# Reading an antibody interface on a rhodanese domain, one change at a time

The target is a rhodanese domain-containing protein from Hoeflea; the sequence shown may be one domain of it.

Target sequence: MSQNHNQTSISPVDLANEPDRWIVIDVRKPTARLASGLAMPGAVWRHPFDAANWADAYRGMRVAVCCVHGHEVSQAVRGFMADTGIEAVIVEGGFEAWKAAGLPVTPVERADV

Starting antibody Fv, with heavy (HC) and light (LC) variable domains each numbered sequentially from its first residue: VH: EVQLVESGGGLVQPGGSLRLSCAASGFTINGYSIHWVRQAPGKGLEWVGLIDFDTGAIIYDPKFQDRATISADNSKNTAYLQMNSLRAEDTAVYYCARRSDFKLDYWGQGTLVTVSS VL: DIQMTQSPSSLSASVGDRVTITCRASRDIGYGLNWYQQKPGKAPKVLIYYAARLAEGVPSRFSGSGSGTDYTLTISSLQPEDFATYYCLQGYDDPHTFGQGTKVEIK

Every structure here is a model's prediction, and every effect reflects how favorably that model judged the interface; no experiment has confirmed either.

## 1. HC p.Asp54Val

The first variant replaced an acidic residue in CDR-H2 with a small hydrophobic one. In the starting design, the first incumbent, HC Asp54 made a hydrogen bond from its backbone to target His69, a loop residue, and also packed against it.

The variant was predicted to bind more weakly, so the incumbent stayed. The model reached no trustworthy placement for Val54, so its new contacts cannot be read. One plausible reason is that valine gave up a charged, polar side chain beside a polar histidine.

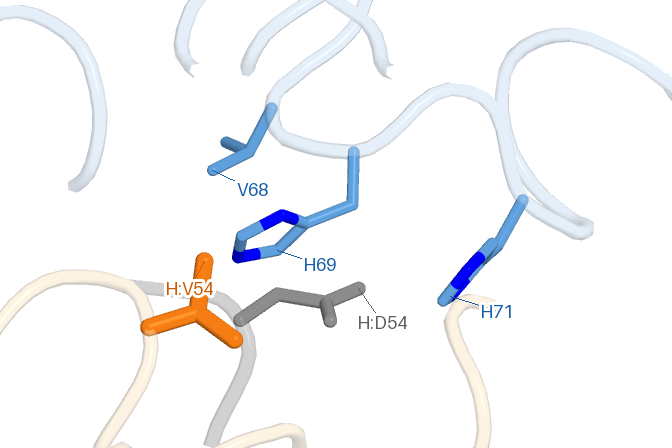
Close-up of HC p.Asp54Val near target Val68, His69 and His71, with the old side chain gray, the new one orange and the target's residues blue. These views use one predicted model apiece and draw its polar contacts as dashes; the description keeps to bonds found in a majority of the models.

## 2. LC p.Asp94Ser

This change was in CDR-L3, where LC Asp94 sat at the edge of the interface, only lightly in contact with target Lys29 and Thr31. Serine is smaller and uncharged.

Binding was predicted to be impaired, and the starting design remained the incumbent. Again the predicted pose was too uncertain to show what Ser94 touched. The likely cost was the loss of a negative charge close to the positively charged Lys29, which can matter even without a firm contact.

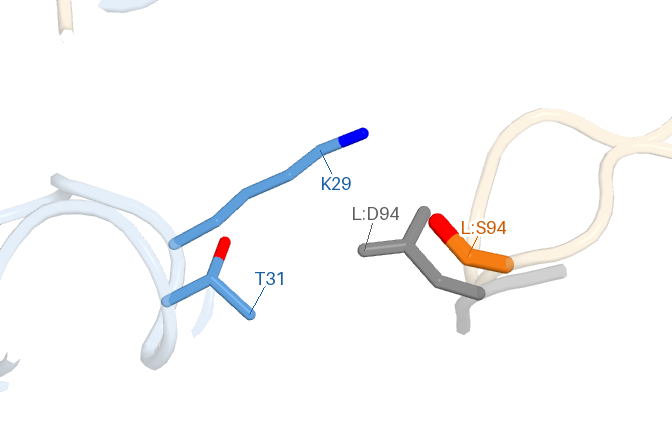
Close-up of LC p.Asp94Ser, with target Lys29 and Thr31.

## 3. LC p.Tyr92Lys

Also in CDR-L3, LC Tyr92 packed against target His47, Phe49 and Asp50, neighbors in one loop, and hydrogen-bonded to Asp50. Lysine exchanged the aromatic ring for a flexible, positively charged chain.

The variant was predicted to bind more weakly than the incumbent, which was kept. No reliable position emerged for Lys92. Although lysine could in principle pair with Asp50, it has no aromatic ring to set against His47 and Phe49, and that probably counted for more.

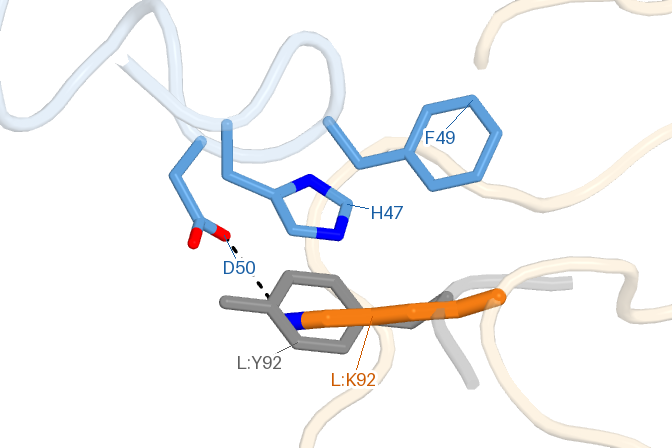
Close-up of LC p.Tyr92Lys, with target His47, Phe49 and Asp50.

## 4. HC p.Gly31Ser + LC p.Arg53Gln

Two changes were made together. HC Gly31, in CDR-H1, lay near target His71 with little contact. LC Arg53, in CDR-L2, formed a salt bridge with target Asp83.

Together they were predicted to impair binding, and the starting design stayed in place. The model was not confident of where either new side chain went. Glutamine is neutral and cannot form a salt bridge with Asp83, which may explain the loss, but the serine was never tested separately and could share the blame.

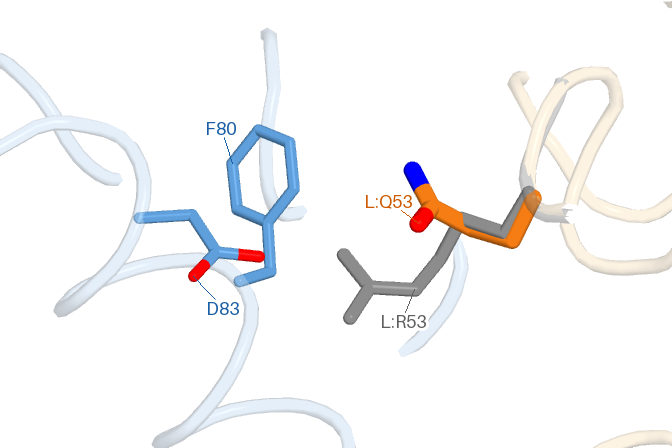
Close-up of LC p.Arg53Gln, the variant laid onto the earlier design's pose, with target Phe80 and Asp83.

## 5. HC p.Phe102Trp + LC p.Tyr50Phe

This variant altered two aromatic residues. HC Phe102, in CDR-H3, packed on target Pro48, Phe49 and Ala76. LC Tyr50, in CDR-L2, packed on target Phe49 and Phe80, and its side chain hydrogen-bonded to the backbone of Pro48.

The pair was predicted to bind more weakly, leaving the incumbent unchanged. The new contacts could not be resolved. Phenylalanine lacks the hydroxyl that tyrosine used for its hydrogen bond, while tryptophan is bulkier than the ring it replaced; either could have hurt, and nothing here separates them.

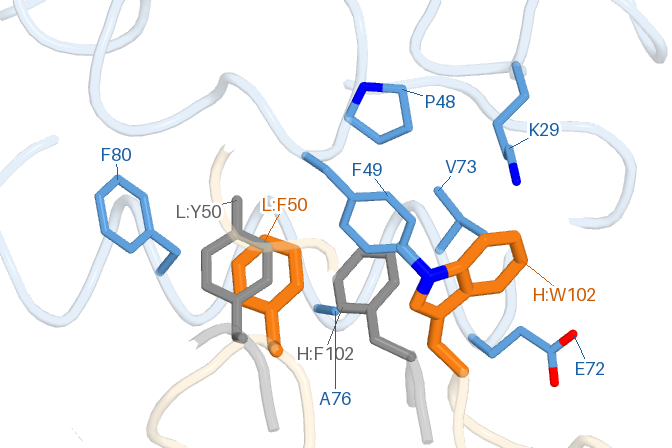
Close-up of HC p.Phe102Trp and LC p.Tyr50Phe, with target Lys29, Pro48, Phe49, Glu72, Val73, Ala76 and Phe80.

## 6. HC p.Thr55Asp

HC Thr55, in CDR-H2, packed against target Val68. Aspartate is similar in size but carries a negative charge.

This variant was predicted to bind more tightly and became the new incumbent. Asp55 formed a salt bridge with target Lys29 and packed on Ala32 and Val68. Nearby, HC Asp52 also paired with Lys29, and the side chain of HC Asp54 hydrogen-bonded to the backbone of Val68, while LC Gly91 lost its backbone hydrogen bond to Lys29. The gain probably reflects a negative charge placed within reach of a lysine.

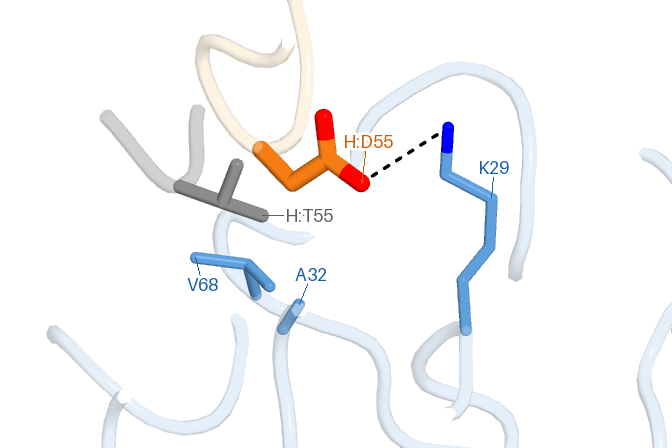
Close-up of HC p.Thr55Asp, with target Lys29, Ala32 and Val68.

## 7. HC p.Gly31Tyr + LC p.Tyr31Leu

Both changes fell at position 31, one in each chain. HC Gly31 lay lightly against target His71 and Glu72. LC Tyr31, in CDR-L1, made a backbone hydrogen bond to target Asp50 and packed on Ala52 and Asn53.

The variant was predicted to improve binding and replaced the incumbent. The whole pose shifted. HC Tyr31 now packed on His69, and LC Leu31 packed on Phe49 and Phe80 while its backbone bonded to that of Phe49. HC Asp55 gained a hydrogen bond to Thr31, although HC Asp54 lost its bonds to the target's backbone, and HC Asp101 came close to the like-charged Glu72. A greasy leucine suits two phenylalanines, but the credit cannot be divided between the two changes.

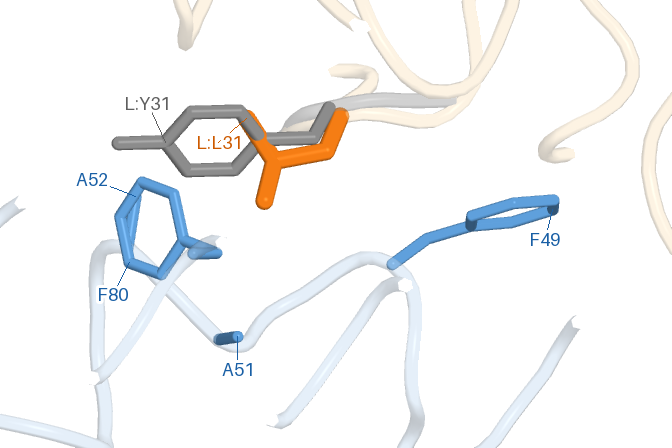
Close-up of LC p.Tyr31Leu, the old binder laid onto the new pose, with target Phe49, Ala51, Ala52 and Phe80.

## 8. LC p.Leu31Phe

This variant put an aromatic ring back at LC position 31, where Leu31 packed on target Phe49 and Phe80.

It was predicted to bind more weakly, so the leucine version remained the incumbent. The pose moved again: Phe31 packed on Ala52 and Asn53 instead, and HC Asp55 lost its contacts with Thr31. Phenylalanine is hydrophobic too, so its larger size is the likelier problem.

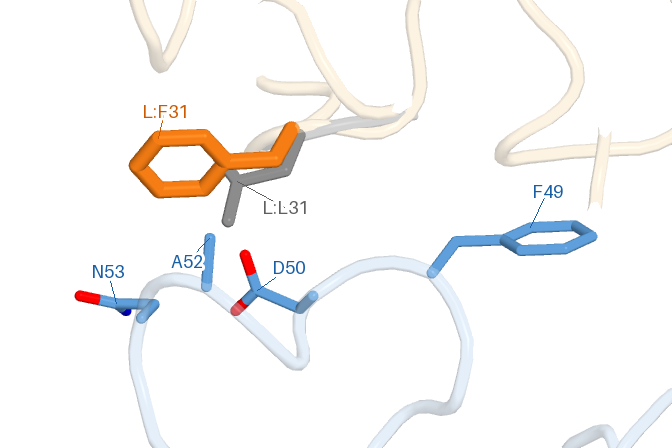
Close-up of LC p.Leu31Phe, the old binder laid onto the new pose, with target Phe49, Asp50, Ala52 and Asn53.

## 9. LC p.Arg53His

In the incumbent, LC Arg53 packed on target Ala76, in the helix running from Glu72 to Phe80. Histidine is shorter and less reliably charged.

Binding was predicted to be impaired, and Arg53 was retained. Yet His53 packed on the same Ala76, with no other notable contact gained or lost, so the contacts do not explain the result.

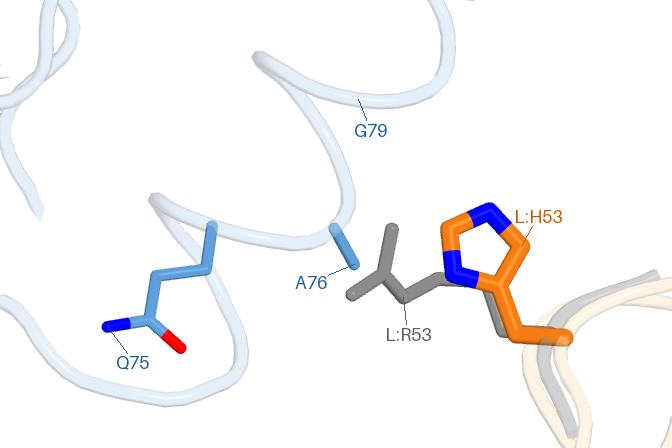
Close-up of LC p.Arg53His, with target Gln75, Ala76 and Gly79.

## 10. HC p.Ser100Glu + LC p.Gly30Glu

Two glutamates were introduced at once. HC Ser100, in CDR-H3, only brushed target Glu72; LC Gly30, in CDR-L1, was just within reach of target Phe49.

The variant was predicted to bind more weakly and was not carried forward. LC Glu30 did gain a hydrogen bond to Asn53, and HC Asp101 gained one to the backbone of Val73. HC Glu100, however, sat lightly beside His71 and Glu72, where a second negative charge may be unwelcome. With both changes present, that remains a suspicion.

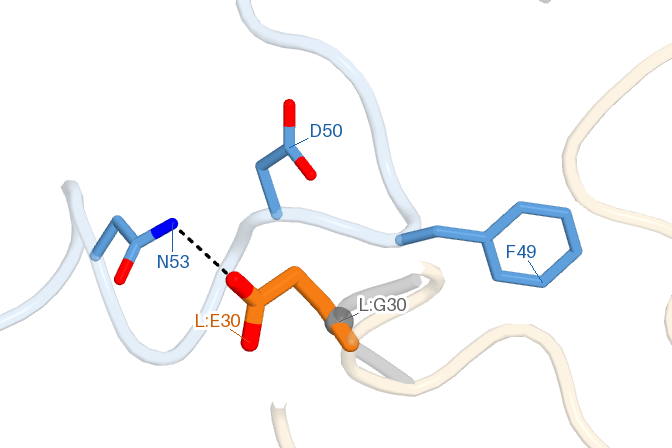
Close-up of LC p.Gly30Glu, with target Phe49, Asp50 and Asn53.

## 11. HC p.Asp101Ala

HC Asp101, in CDR-H3, had mixed contacts. Its side chain hydrogen-bonded to the backbone of target Glu72 and packed on Glu72 and Val73, but its negative charge lay close to that of Glu72.

Predicted binding was essentially unchanged, and the incumbent was kept. Ala101 still packed on both residues, and HC Ser100 picked up a hydrogen bond to Glu72. Removing a like charge and losing a hydrogen bond may simply have offset each other.

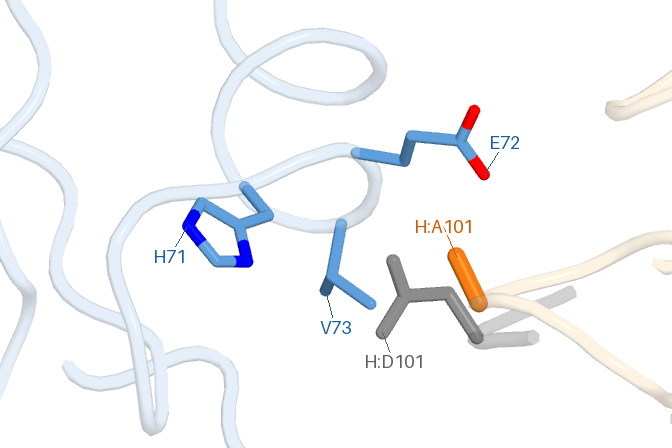
Close-up of HC p.Asp101Ala, with target His71, Glu72 and Val73.

## 12. LC p.Tyr49Leu

LC Tyr49 is a framework residue, outside the CDRs, that packed on target Glu72. Leucine is smaller and lacks both the ring and the hydroxyl.

The variant was predicted to impair binding, so Tyr49 stayed. Leu49 held no steady contact with the target, and the pose shifted. HC Tyr31 gained contacts with His71 and Glu72, but HC Asp55 lost Thr31. Leucine was probably too small to replace what tyrosine had supplied.

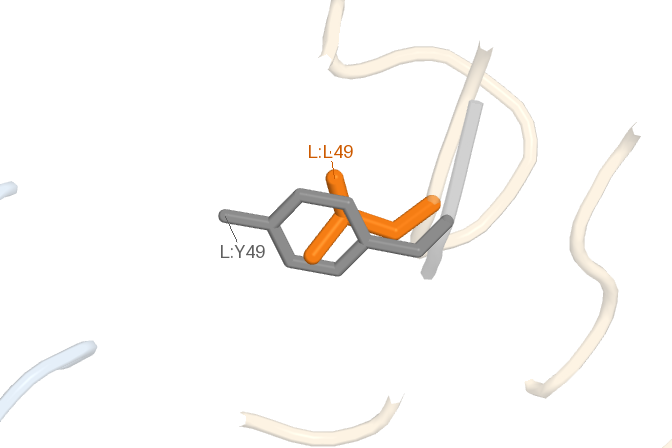
Close-up of LC p.Tyr49Leu, the old binder laid onto the new pose, with no target residue close enough to be drawn.

## 13. LC p.Leu31Ile

This change returned to LC Leu31, packed on target Phe49 and Phe80. Isoleucine has the same atoms as leucine, branched differently.

It was predicted to bind far more weakly, and the incumbent stood. Ile31 kept the same listed contacts, including the backbone bond to Phe49, but the pose shifted and HC Asp55 again lost Thr31. Since hydrophobicity barely differs, side-chain shape is the likelier cause, though the contacts do not account for so large a drop.

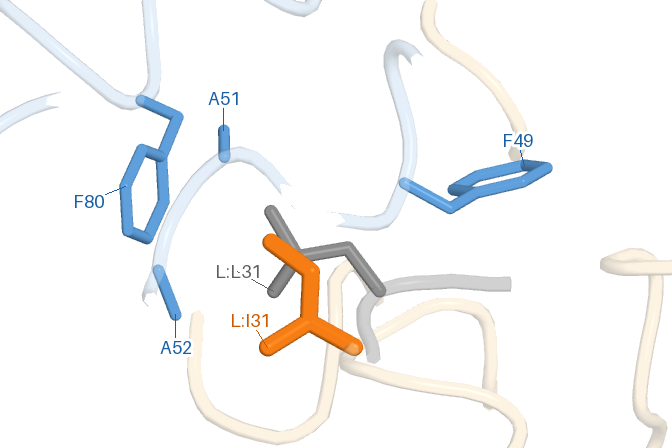
Close-up of LC p.Leu31Ile, with target Phe49, Ala51, Ala52 and Phe80.

## 14. HC p.Ser100Leu

HC Ser100 was revisited, this time with a larger, hydrophobic replacement. In the incumbent it made only slight contact with target Glu72.

Predicted binding was about the same, and serine was retained. Leu100 also did little more than graze Glu72, which fits a side chain with a small role in this pose.

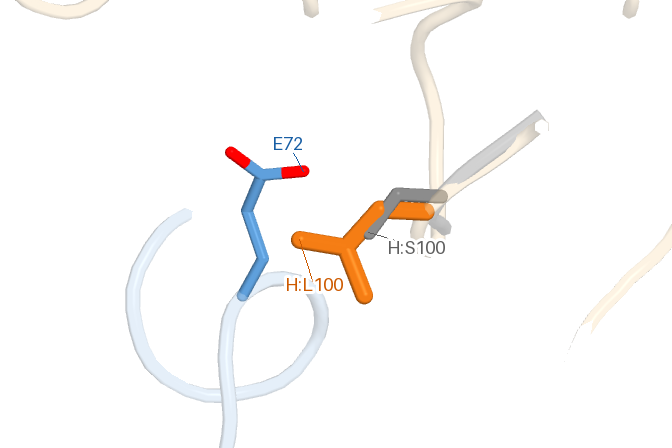
Close-up of HC p.Ser100Leu, with target Glu72.

## 15. HC p.Asp101Gly

The change here was again at HC Asp101, with its hydrogen bond to the backbone of target Glu72, its packing on Glu72 and Val73, and its like charge near Glu72. Glycine removed the side chain altogether.

The variant was predicted to bind more tightly and became the incumbent. Gly101 made only faint contact with Glu72 and Val73. Relief from the like charge may have helped, but alanine gave that too without a gain; perhaps having no side chain at all matters, though the contacts cannot settle it.

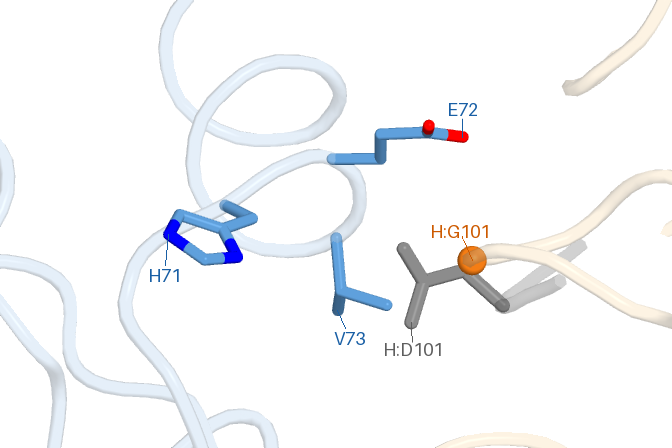
Close-up of HC p.Asp101Gly, with target His71, Glu72 and Val73.

## The final design

This last incumbent was the best overall, predicted to bind far more tightly than the starting design. It carries HC p.Gly31Tyr + HC p.Thr55Asp + HC p.Asp101Gly + LC p.Tyr31Leu.

Final antibody Fv: VH: EVQLVESGGGLVQPGGSLRLSCAASGFTINYYSIHWVRQAPGKGLEWVGLIDFDDGAIIYDPKFQDRATISADNSKNTAYLQMNSLRAEDTAVYYCARRSGFKLDYWGQGTLVTVSS VL: DIQMTQSPSSLSASVGDRVTITCRASRDIGLGLNWYQQKPGKAPKVLIYYAARLAEGVPSRFSGSGSGTDYTLTISSLQPEDFATYYCLQGYDDPHTFGQGTKVEIK

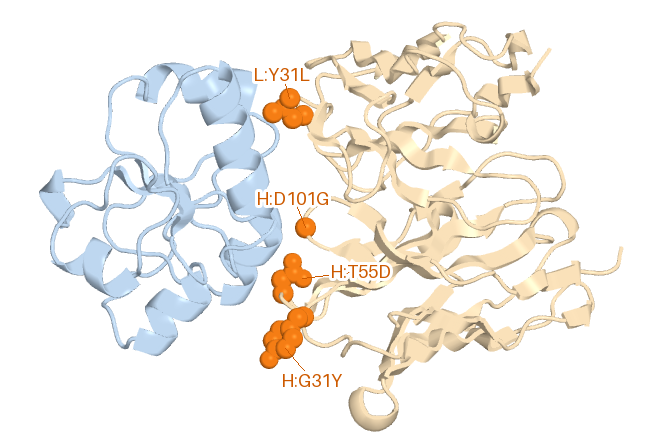
The whole final complex, with the target pale blue, the binder pale orange and the side chains that differ from the start shown as orange spheres.

## What this target wants from a binder

The predictions favor a hydrophobic and aromatic core around target Phe49. HC Phe102, LC Tyr50 and LC Tyr92 all pack there, and the last two add hydrogen bonds. Lysine was unfavorable at LC 92; the other two were altered only together, so keeping both is the cautious reading. LC 31 favors leucine over phenylalanine or isoleucine, but its advantage over the original tyrosine was never separated from HC p.Gly31Tyr.

Around this core, charge needs care. An acidic residue is favored at HC 55, near target Lys29 and Thr31, and the aspartates at HC 54 and LC 94 also look worth keeping. Near target Glu72, extra negative charge is a reasonable thing to avoid, though the evidence is mixed. HC Lys103 forms a salt bridge with Glu72 in the final model, but was never varied. Glycine is favored at HC 101, where alanine matched aspartate, while HC 100 accepted serine or leucine about equally.

Finally, the predictions favor keeping LC Arg53 and the framework residue LC Tyr49. Arginine's advantage over histidine at LC 53 has no clear explanation in the contacts, a reminder that a contact list is only part of the story.